Target, 3-deoxy-D-manno-octulosonic acid kinase from Halodesulfovibrio (possibly a single domain): MTCLKKEKNRSVYYDEEKKQYIKIFTPKFELKLKYWLHLRKYPGLNFAHIAKRLQNVGLNTPSITAAEKYKIVTQEIDAPTLEEYLDNTNDQTVESRLVELIASILNSGIIFFDFHYRNFLYKDKEIYVIDLEGYCDSVFVSRGRSGVLYRIEKHLGLQFRQEVEKRWTKTSLPLKLSDMFQKLRGIK

Starting design, a 65-residue minibinder: SKIEELTEEIIKFFRIYKRETGNKRALVVFLLNLAFPDDDDDDDDDDNEDVVLKVALEGLRLVYQ

Folding the sequences together gives this model.
Amino acid sequence: MTCLKKEKNRSVYYDEEKKQYIKIFTPKFELKLKYWLHLRKYPGLNFAHIAKRLQNVGLNTPSITAAEKYKIVTQEIDAPTLEEYLDNTNDQTVESRLVELIASILNSGIIFFDFHYRNFLYKDKEIYVIDLEGYCDSVFVSRGRSGVLYRIEKHLGLQFRQEVEKRWTKTSLPLKLSDMFQKLRGIK
Amino acid sequence: SKIEELTEEIIKFFRIYKRETGNKRALVVFLLNLAFPDDDDDDDDDDNEDVVLKVALEGLRLVYQ
């Protein structure tokens, strides 16, 4: 068992014998209280829930071996990130394919604030969605539609944001409410 | 004022959400997450958070009226 990464809120281990990644979540006490009160889904269980939803819409995710409140075990995907792939390959088709993929995620009602090339793998000409613990399909959407688009622009650029924005047609009352609160925060 | 106008719009959406979904638990979860935000995001946490809290608490009151 090899420790690959130890951060404040999580640790990542690799089991060479089983070729599995093990993520252990160690949130702060305040966040643990929110999970205990059911204000947020537990991170390991949320990962599995999101993976199932993404698979149901035809997207590739890691295979899940085990899911617990604060632990997720996945099978290794031996592939580069999209960031690594694009650094070593002039493949002009990947950007448009990723736009369509992100739009399909958002149009299924799943939100993520850190869309970046490093959060996807490229294997056998297919894009895999990884690090699912940060994805959310609950009623609470902290930054709303505008927050998602701002983060996409920051990480992937203005043109990428514009292409996602025109394809992202799904709306919901929680998303609208979150955007209204975002506007309220911005009034001087 | 702009704050008062937006607050009234938010209250209208609370009433619509309650009426159309009938899901008080989901609305309470939403409002409690707004009232007790995570401190892991450091942008814009000092802008009108007192107003956001007041509107979230008013929304909670409306859920239980």
């Amino acid at each position: 068992m090899t420790c690959l990464k130890k951060e404040k809120n999580r640790s990542v281990y690799y089991d060479e014998e089983k070729k599995q990644y093990i993520k252990i979540f160690t949130p702060k006490f305040e966040l643990k209280l929110k999970y205990w009160l059911h204000l947020r889904k537990y991170p390991g269980l949320n990962f599995a829930h999101i993976a199932k939803r993404l698979q149901n819409v035809g997207l590739n995710t890691p295979s899940i071996t085990a899911a617990e409140k604060y632990k997720i075990v996945t099978q290794e995907i031996d592939a580069p990130t999209l960031e690594e792939y694009l650094d070593n390959t002039n493949d002009q088709t990947v950007e448009s394919r990723l736009v369509e993929l992100i739009a399909s995620i958002l149009n299924s009602g799943i939100i993520f604030f850190d869309f970046h090339y490093r959060n996807f793998l490229y294997k056998d000409k297919e894009i895999y969605v990884i690090d699912l613990e940060g994805y959310c399909d609950s009623v609470f959407v902290s930054r709303g539609r505008s927050g998602v688009l701002y983060r996409i622009e920051k990480h992937l650029g203005l043109q990428f944001r514009q292409e996602v924005e025109k394809r992202w047609t799904k709306t919901s009352l929680p998303l609208k409410l979150s955007d209204m609160f975002q506007k309220l925060r911005g009034i001087k | 004022s702009k704050i008062e106008e937006l607050t009234e719009e938010i209250i209208k959406f609370f009433r619509i959400y309650k009426r159309e979904t009938g899901n008080k638990r989901a609305l309470v979860v939403f409002l409690l997450n707004l009232a007790f935000p995570d401190d892991d995001d450091d942008d814009d946490d000092d802008d009108n958070e007192d107003v956001v809290l007041k509107v979230a608490l008013e929304g909670l009151r409306l859920v239980y009226q």

The site includes a largely hydrophobic helical surface running from target L173 to L184, which the binder's three helices contact. Beside it, an aspartate-rich binder loop faces the basic target residues K34, R40 and R143. All structures and binding changes described here are computed, and none is confirmed by measurement. Each variant is compared with the parent sequence, the best design up to that point.

The first variant combines K2I and N33Y, which are predicted to hurt binding badly. In the parent sequence, binder K2 rests against target I187, while N33 in helix 2 hydrogen-bonds to target R40 and the backbone of L39. The variant yields no reliable model of the complex. A bulky ring may fit poorly where the small amide sat, but the effects of the two edits cannot be separated.

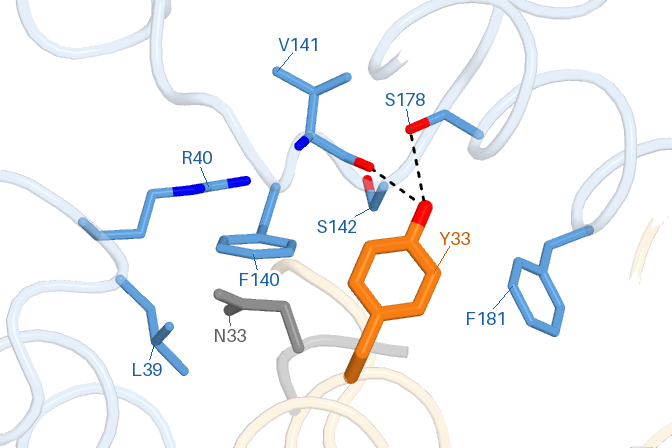
N33Y beside target L39, R40, F140 and F181, with the old side chain in gray, the new one in orange and target residues in blue. Dashes in these pictures mark polar contacts in a single prediction; some don't hold up in repeat predictions, and the text doesn't count them.

Under N48G, the interface is expected to become weaker. Binder N48, in the loop before helix 3, hydrogen-bonds to the backbone of target L184 and I187. Glycine has no side chain to do this and only grazes target R185 and K188. Binder I3, A26 and F30 also lose contacts, which suggests that the asparagine helps hold the helices in place.

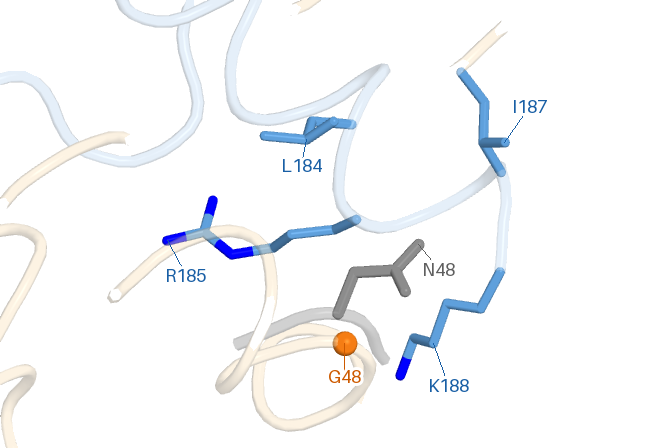
N48G with target L184, R185, I187 and K188.

Together, I3L and P37D make the design bind worse in the prediction. Binder L3 keeps the isoleucine's contacts with target L184 and I187. Position 37 goes from brushing target K34 to lying against F140, and binder D38 loses its salt bridge to target R40. Replacing a rigid proline may rearrange the loop and bring charge to an aromatic surface, although neither edit is tested alone.

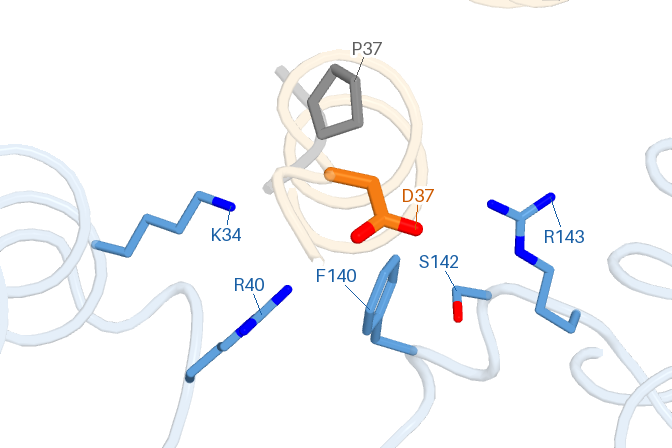
P37D with target K34, R40, F140 and R143.

The pairing of F14D and L34Y seems, by computation, to hurt severely. In the parent sequence, binder F14 contacts target L177 and F181, and L34 sits against target F140 and F181. The variant cannot be placed on the target with confidence. Either a charge in this hydrophobic patch or a larger ring at position 34 could be responsible.

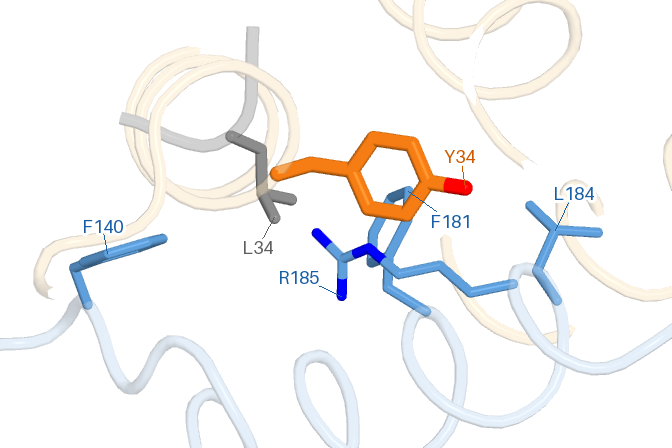
L34Y, overlaid on the parent sequence's pose, with target F140, F181, L184 and R185.

With L34I, the modelled interface becomes much stronger. The new side chain stays against target F181 but trades F140 for S142 and S178, and its backbone gains a hydrogen bond to target R185. Binder Y17, E20 and V29 pick up target L177, L173 and F140, respectively, while F30 gives up F140 and F181. Leucine and isoleucine are the same size, so the gain probably comes from shape, with branching nearer the backbone letting the helices settle differently. L34I is carried forward.

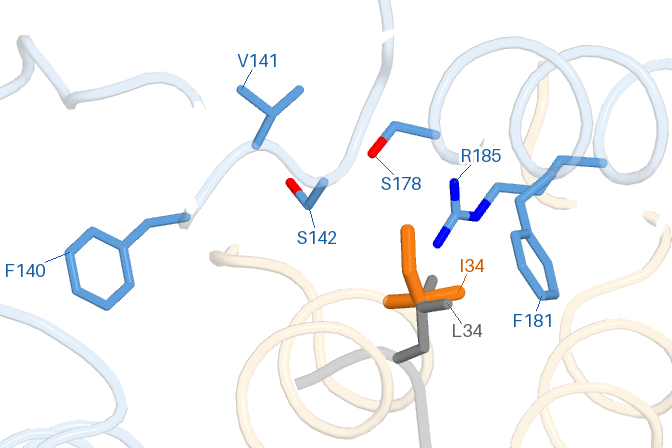
L34I with target F140, S142, S178, F181 and R185.

A26R and D38N together are predicted to make the design bind better. Binder A26 has no consistent contact, and the arginine only skims target V139. At position 38, salt bridges to target K34 and R40 give way to a hydrogen bond with K34 and close contact with both. The acidic loop also changes partners: binder D43 gains a salt bridge to target K154, and D40 loses one to R143. Neither edit can be credited alone, and both join L34I in the parent sequence.

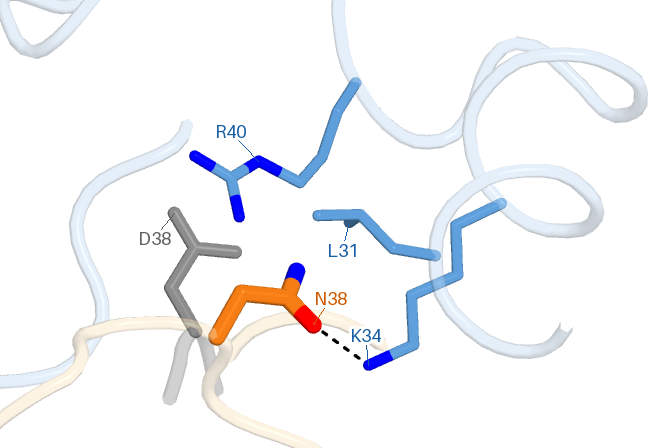
D38N with target L31, K34 and R40.

The I34F edit appears to hurt predicted binding greatly. Phenylalanine retains the contacts with target S142, S178 and F181 and the backbone hydrogen bond to R185, so its own partners do not explain the drop. Binder F30 loses target S178, however, which may mean that the ring crowds its neighbors. The position seems to suit a compact, branched side chain, so I34 stays.

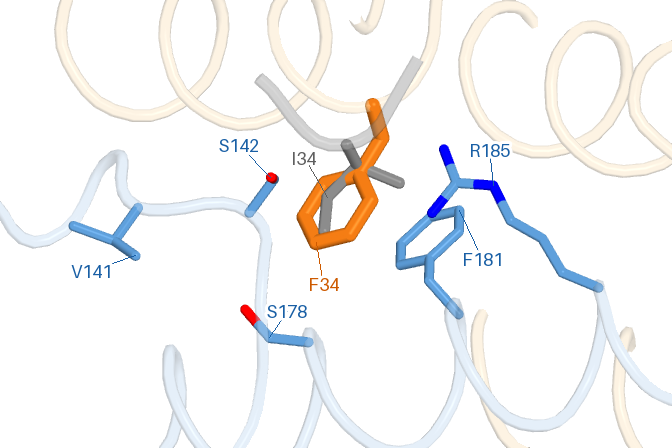
I34F with target S142, S178, F181 and R185.

Under F13N, the computed interface is neither stronger nor weaker. Binder F13 in helix 1 lies against target K176, L177 and M180. Asparagine keeps the latter two, and binder E9 moves against M180. The aromatic ring therefore seems dispensable, perhaps because it sits at the rim of the hydrophobic patch. The parent sequence is unchanged.

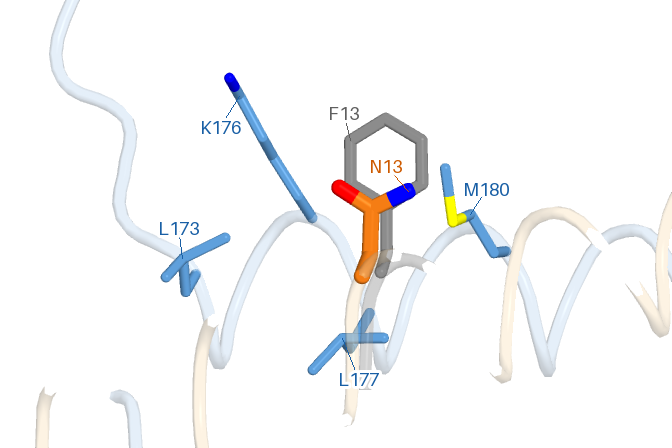
F13N with target L173, K176, L177 and M180.

D41E with D46G leaves the design binding about as well as before in the model. Binder D41 only grazes target R143, R151 and K154, whereas the longer glutamate reaches F113, hydrogen-bonds to S142 and forms a salt bridge with R143. G46 gives up the aspartate's salt bridge to R143, but binder D45 gains one. The loop's acids seem able to stand in for one another, and the edits are not kept.

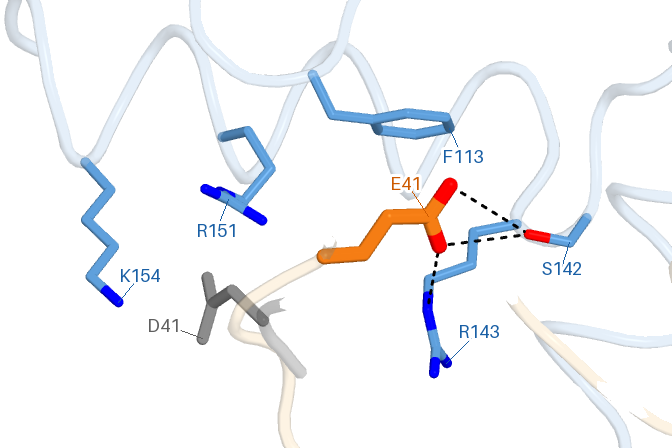
D41E with target F113, S142, R143, R151 and K154.

The combination of L32M and D41E seems to do essentially nothing to predicted binding. Binder M32 contacts target L39 just as the leucine does. E41 again reaches target F113 and S142, this time with a salt bridge to R40 and a backbone hydrogen bond to R143. Meanwhile, binder D43 loses target K154 and V52 loses F181, which may offset the gains. Neither edit is adopted.

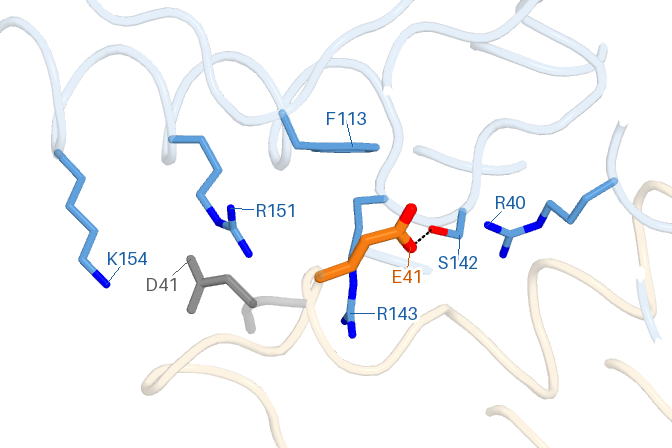
D41E with target R40, F113, S142 and R143.

With F13N and Y17F, the interface is expected to stay about as strong. Binder N13 hydrogen-bonds to target K176 and remains against L177 and M180. F17 keeps the tyrosine's contacts with target L173, P174 and L177, which suggests that the ring does the work there and the hydroxyl adds little. The parent sequence stands.

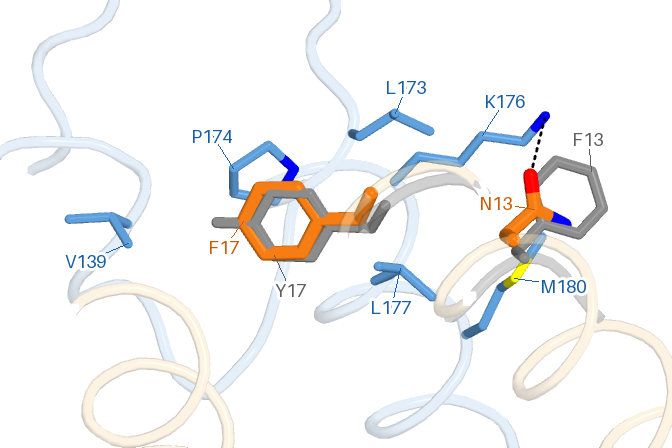
F13N and Y17F with target L173, P174, K176, L177 and M180.

L32M and N38D together make no real difference to how the design is predicted to bind. Methionine again contacts target L39, and binder D38 restores the salt bridges to target K34 and R40. An acid and an amide thus both seem acceptable here. This hints that A26R mattered in the earlier gain, although L32M clouds the comparison. Neither edit is retained.

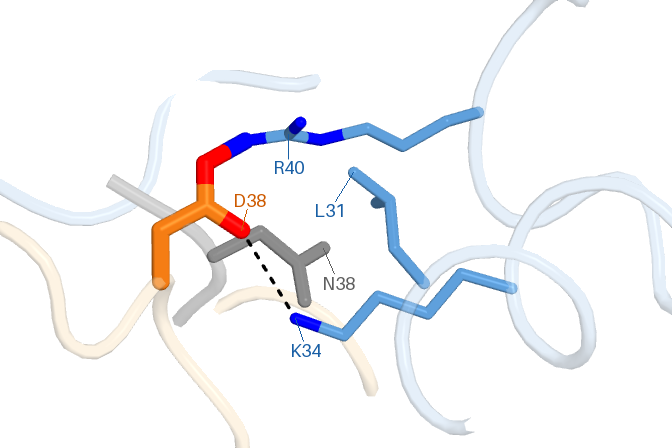
N38D with target L31, K34 and R40.

The N33D edit is computed to hurt sharply. Binder N33 hydrogen-bonds to the backbone of target L39. Aspartate loses that bond, pairing with target R40 and lying against F140 instead, while binder Y17, E20 and I34 each lose a contact. A carboxylate cannot donate a hydrogen bond as the amide can, and the new salt bridge apparently does not compensate. The earlier variant containing N33Y is consistent with a need for this small amide.

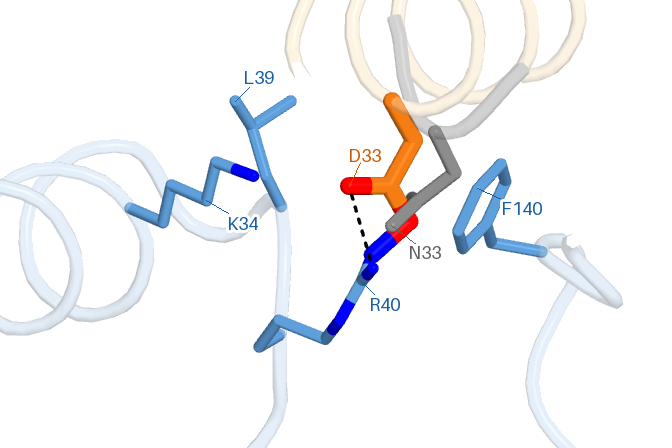
N33D with target K34, L39, R40 and F140.

Under E9L, the predicted interface is effectively unchanged in strength. Binder E9 only brushes target M180, and leucine settles against it, while binder E20 loses target L173. Extra hydrophobic contact at this probably exposed edge seems to be worth little, and E9 stays.

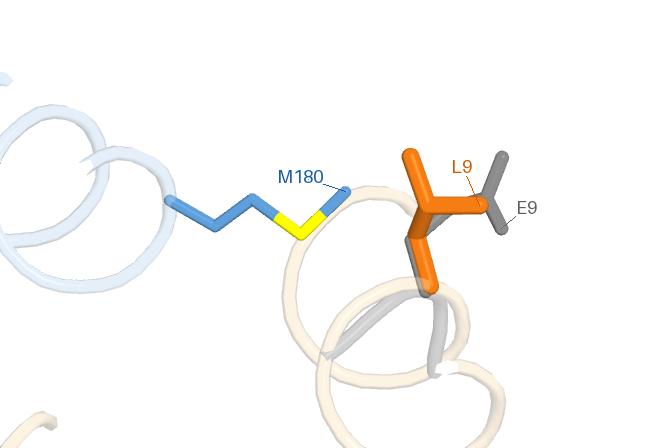
E9L with target M180.

F13N with D41E is modelled to make the design bind no differently. Binder N13 again hydrogen-bonds to target K176 and keeps L177 and M180. E41 now merely skims target R151, without the contacts it makes in the other variants. Such inconsistency suggests a mobile loop whose individual contacts count for little. The edits are set aside.

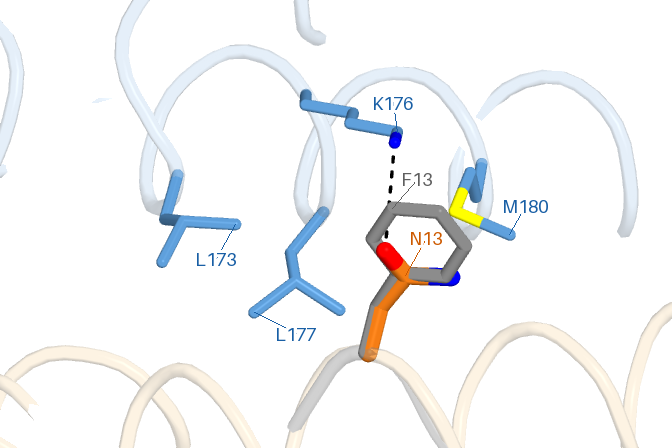
F13N with target L173, K176, L177 and M180.

The K2Y edit seems to hurt predicted binding a great deal. Tyrosine rests against target I187 as the lysine does. Binder F13 loses target K176, and D41 gains hydrogen bonds to S142 and R143, but these shifts do not explain so large a drop. The lysine's charge or flexibility may matter, which would mean that K2I could also have contributed to the first variant's result. K2 is retained.

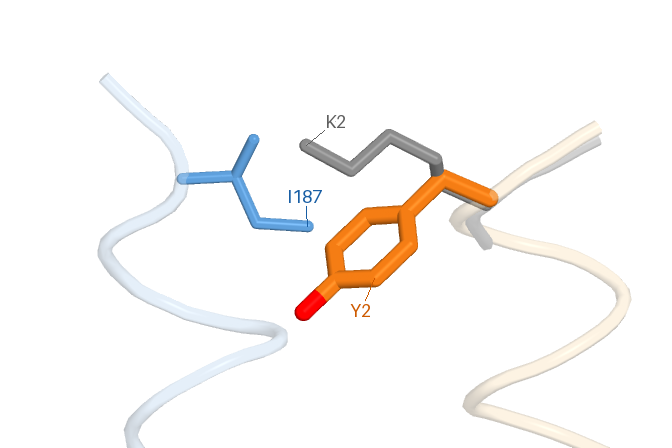
K2Y with target I187.

The best design overall carries A26R, L34I and D38N, and is predicted to bind far better than the starting design, with a confidently modelled interface.

Final design: SKIEELTEEIIKFFRIYKRETGNKRRLVVFLLNIAFPNDDDDDDDDDNEDVVLKVALEGLRLVYQ

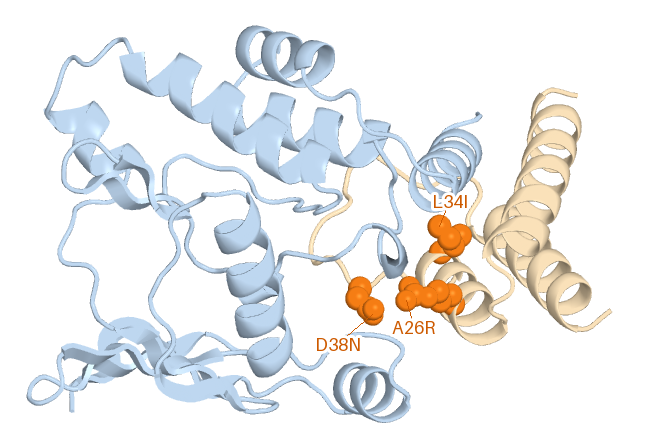
The whole final complex, with the target in pale blue, the binder in pale orange and side chains that differ from the start as orange spheres.

For this target, the predictions favor hydrophobic cover of L173, L177, M180, F181 and L184, supplied by binder I3, L6, I10, F14, Y17, F30, V52 and V55, though most of these are not varied. The clearest preference is at binder position 34, where isoleucine beside target S142, S178 and F181 does much better than leucine or phenylalanine. The predictions also favor asparagine at binder positions 33 and 48, each hydrogen-bonding to the target backbone, and lysine at position 2. R26 and N38 are supported only as a pair.

Binder positions 9, 13, 32, 38, 41 and 46 appear to tolerate the substitutions tried, as does position 17 with its ring retained. The acidic loop complements target R143 and K154, but rearranging its salt bridges brings no predicted gain. The predictions argue against phenylalanine at 34, aspartate at 33, glycine at 48 and tyrosine at 2. Aspartate at 14 or 37, tyrosine at 33 or 34, isoleucine at 2 and leucine at 3 also warrant caution, though each is seen only alongside another edit.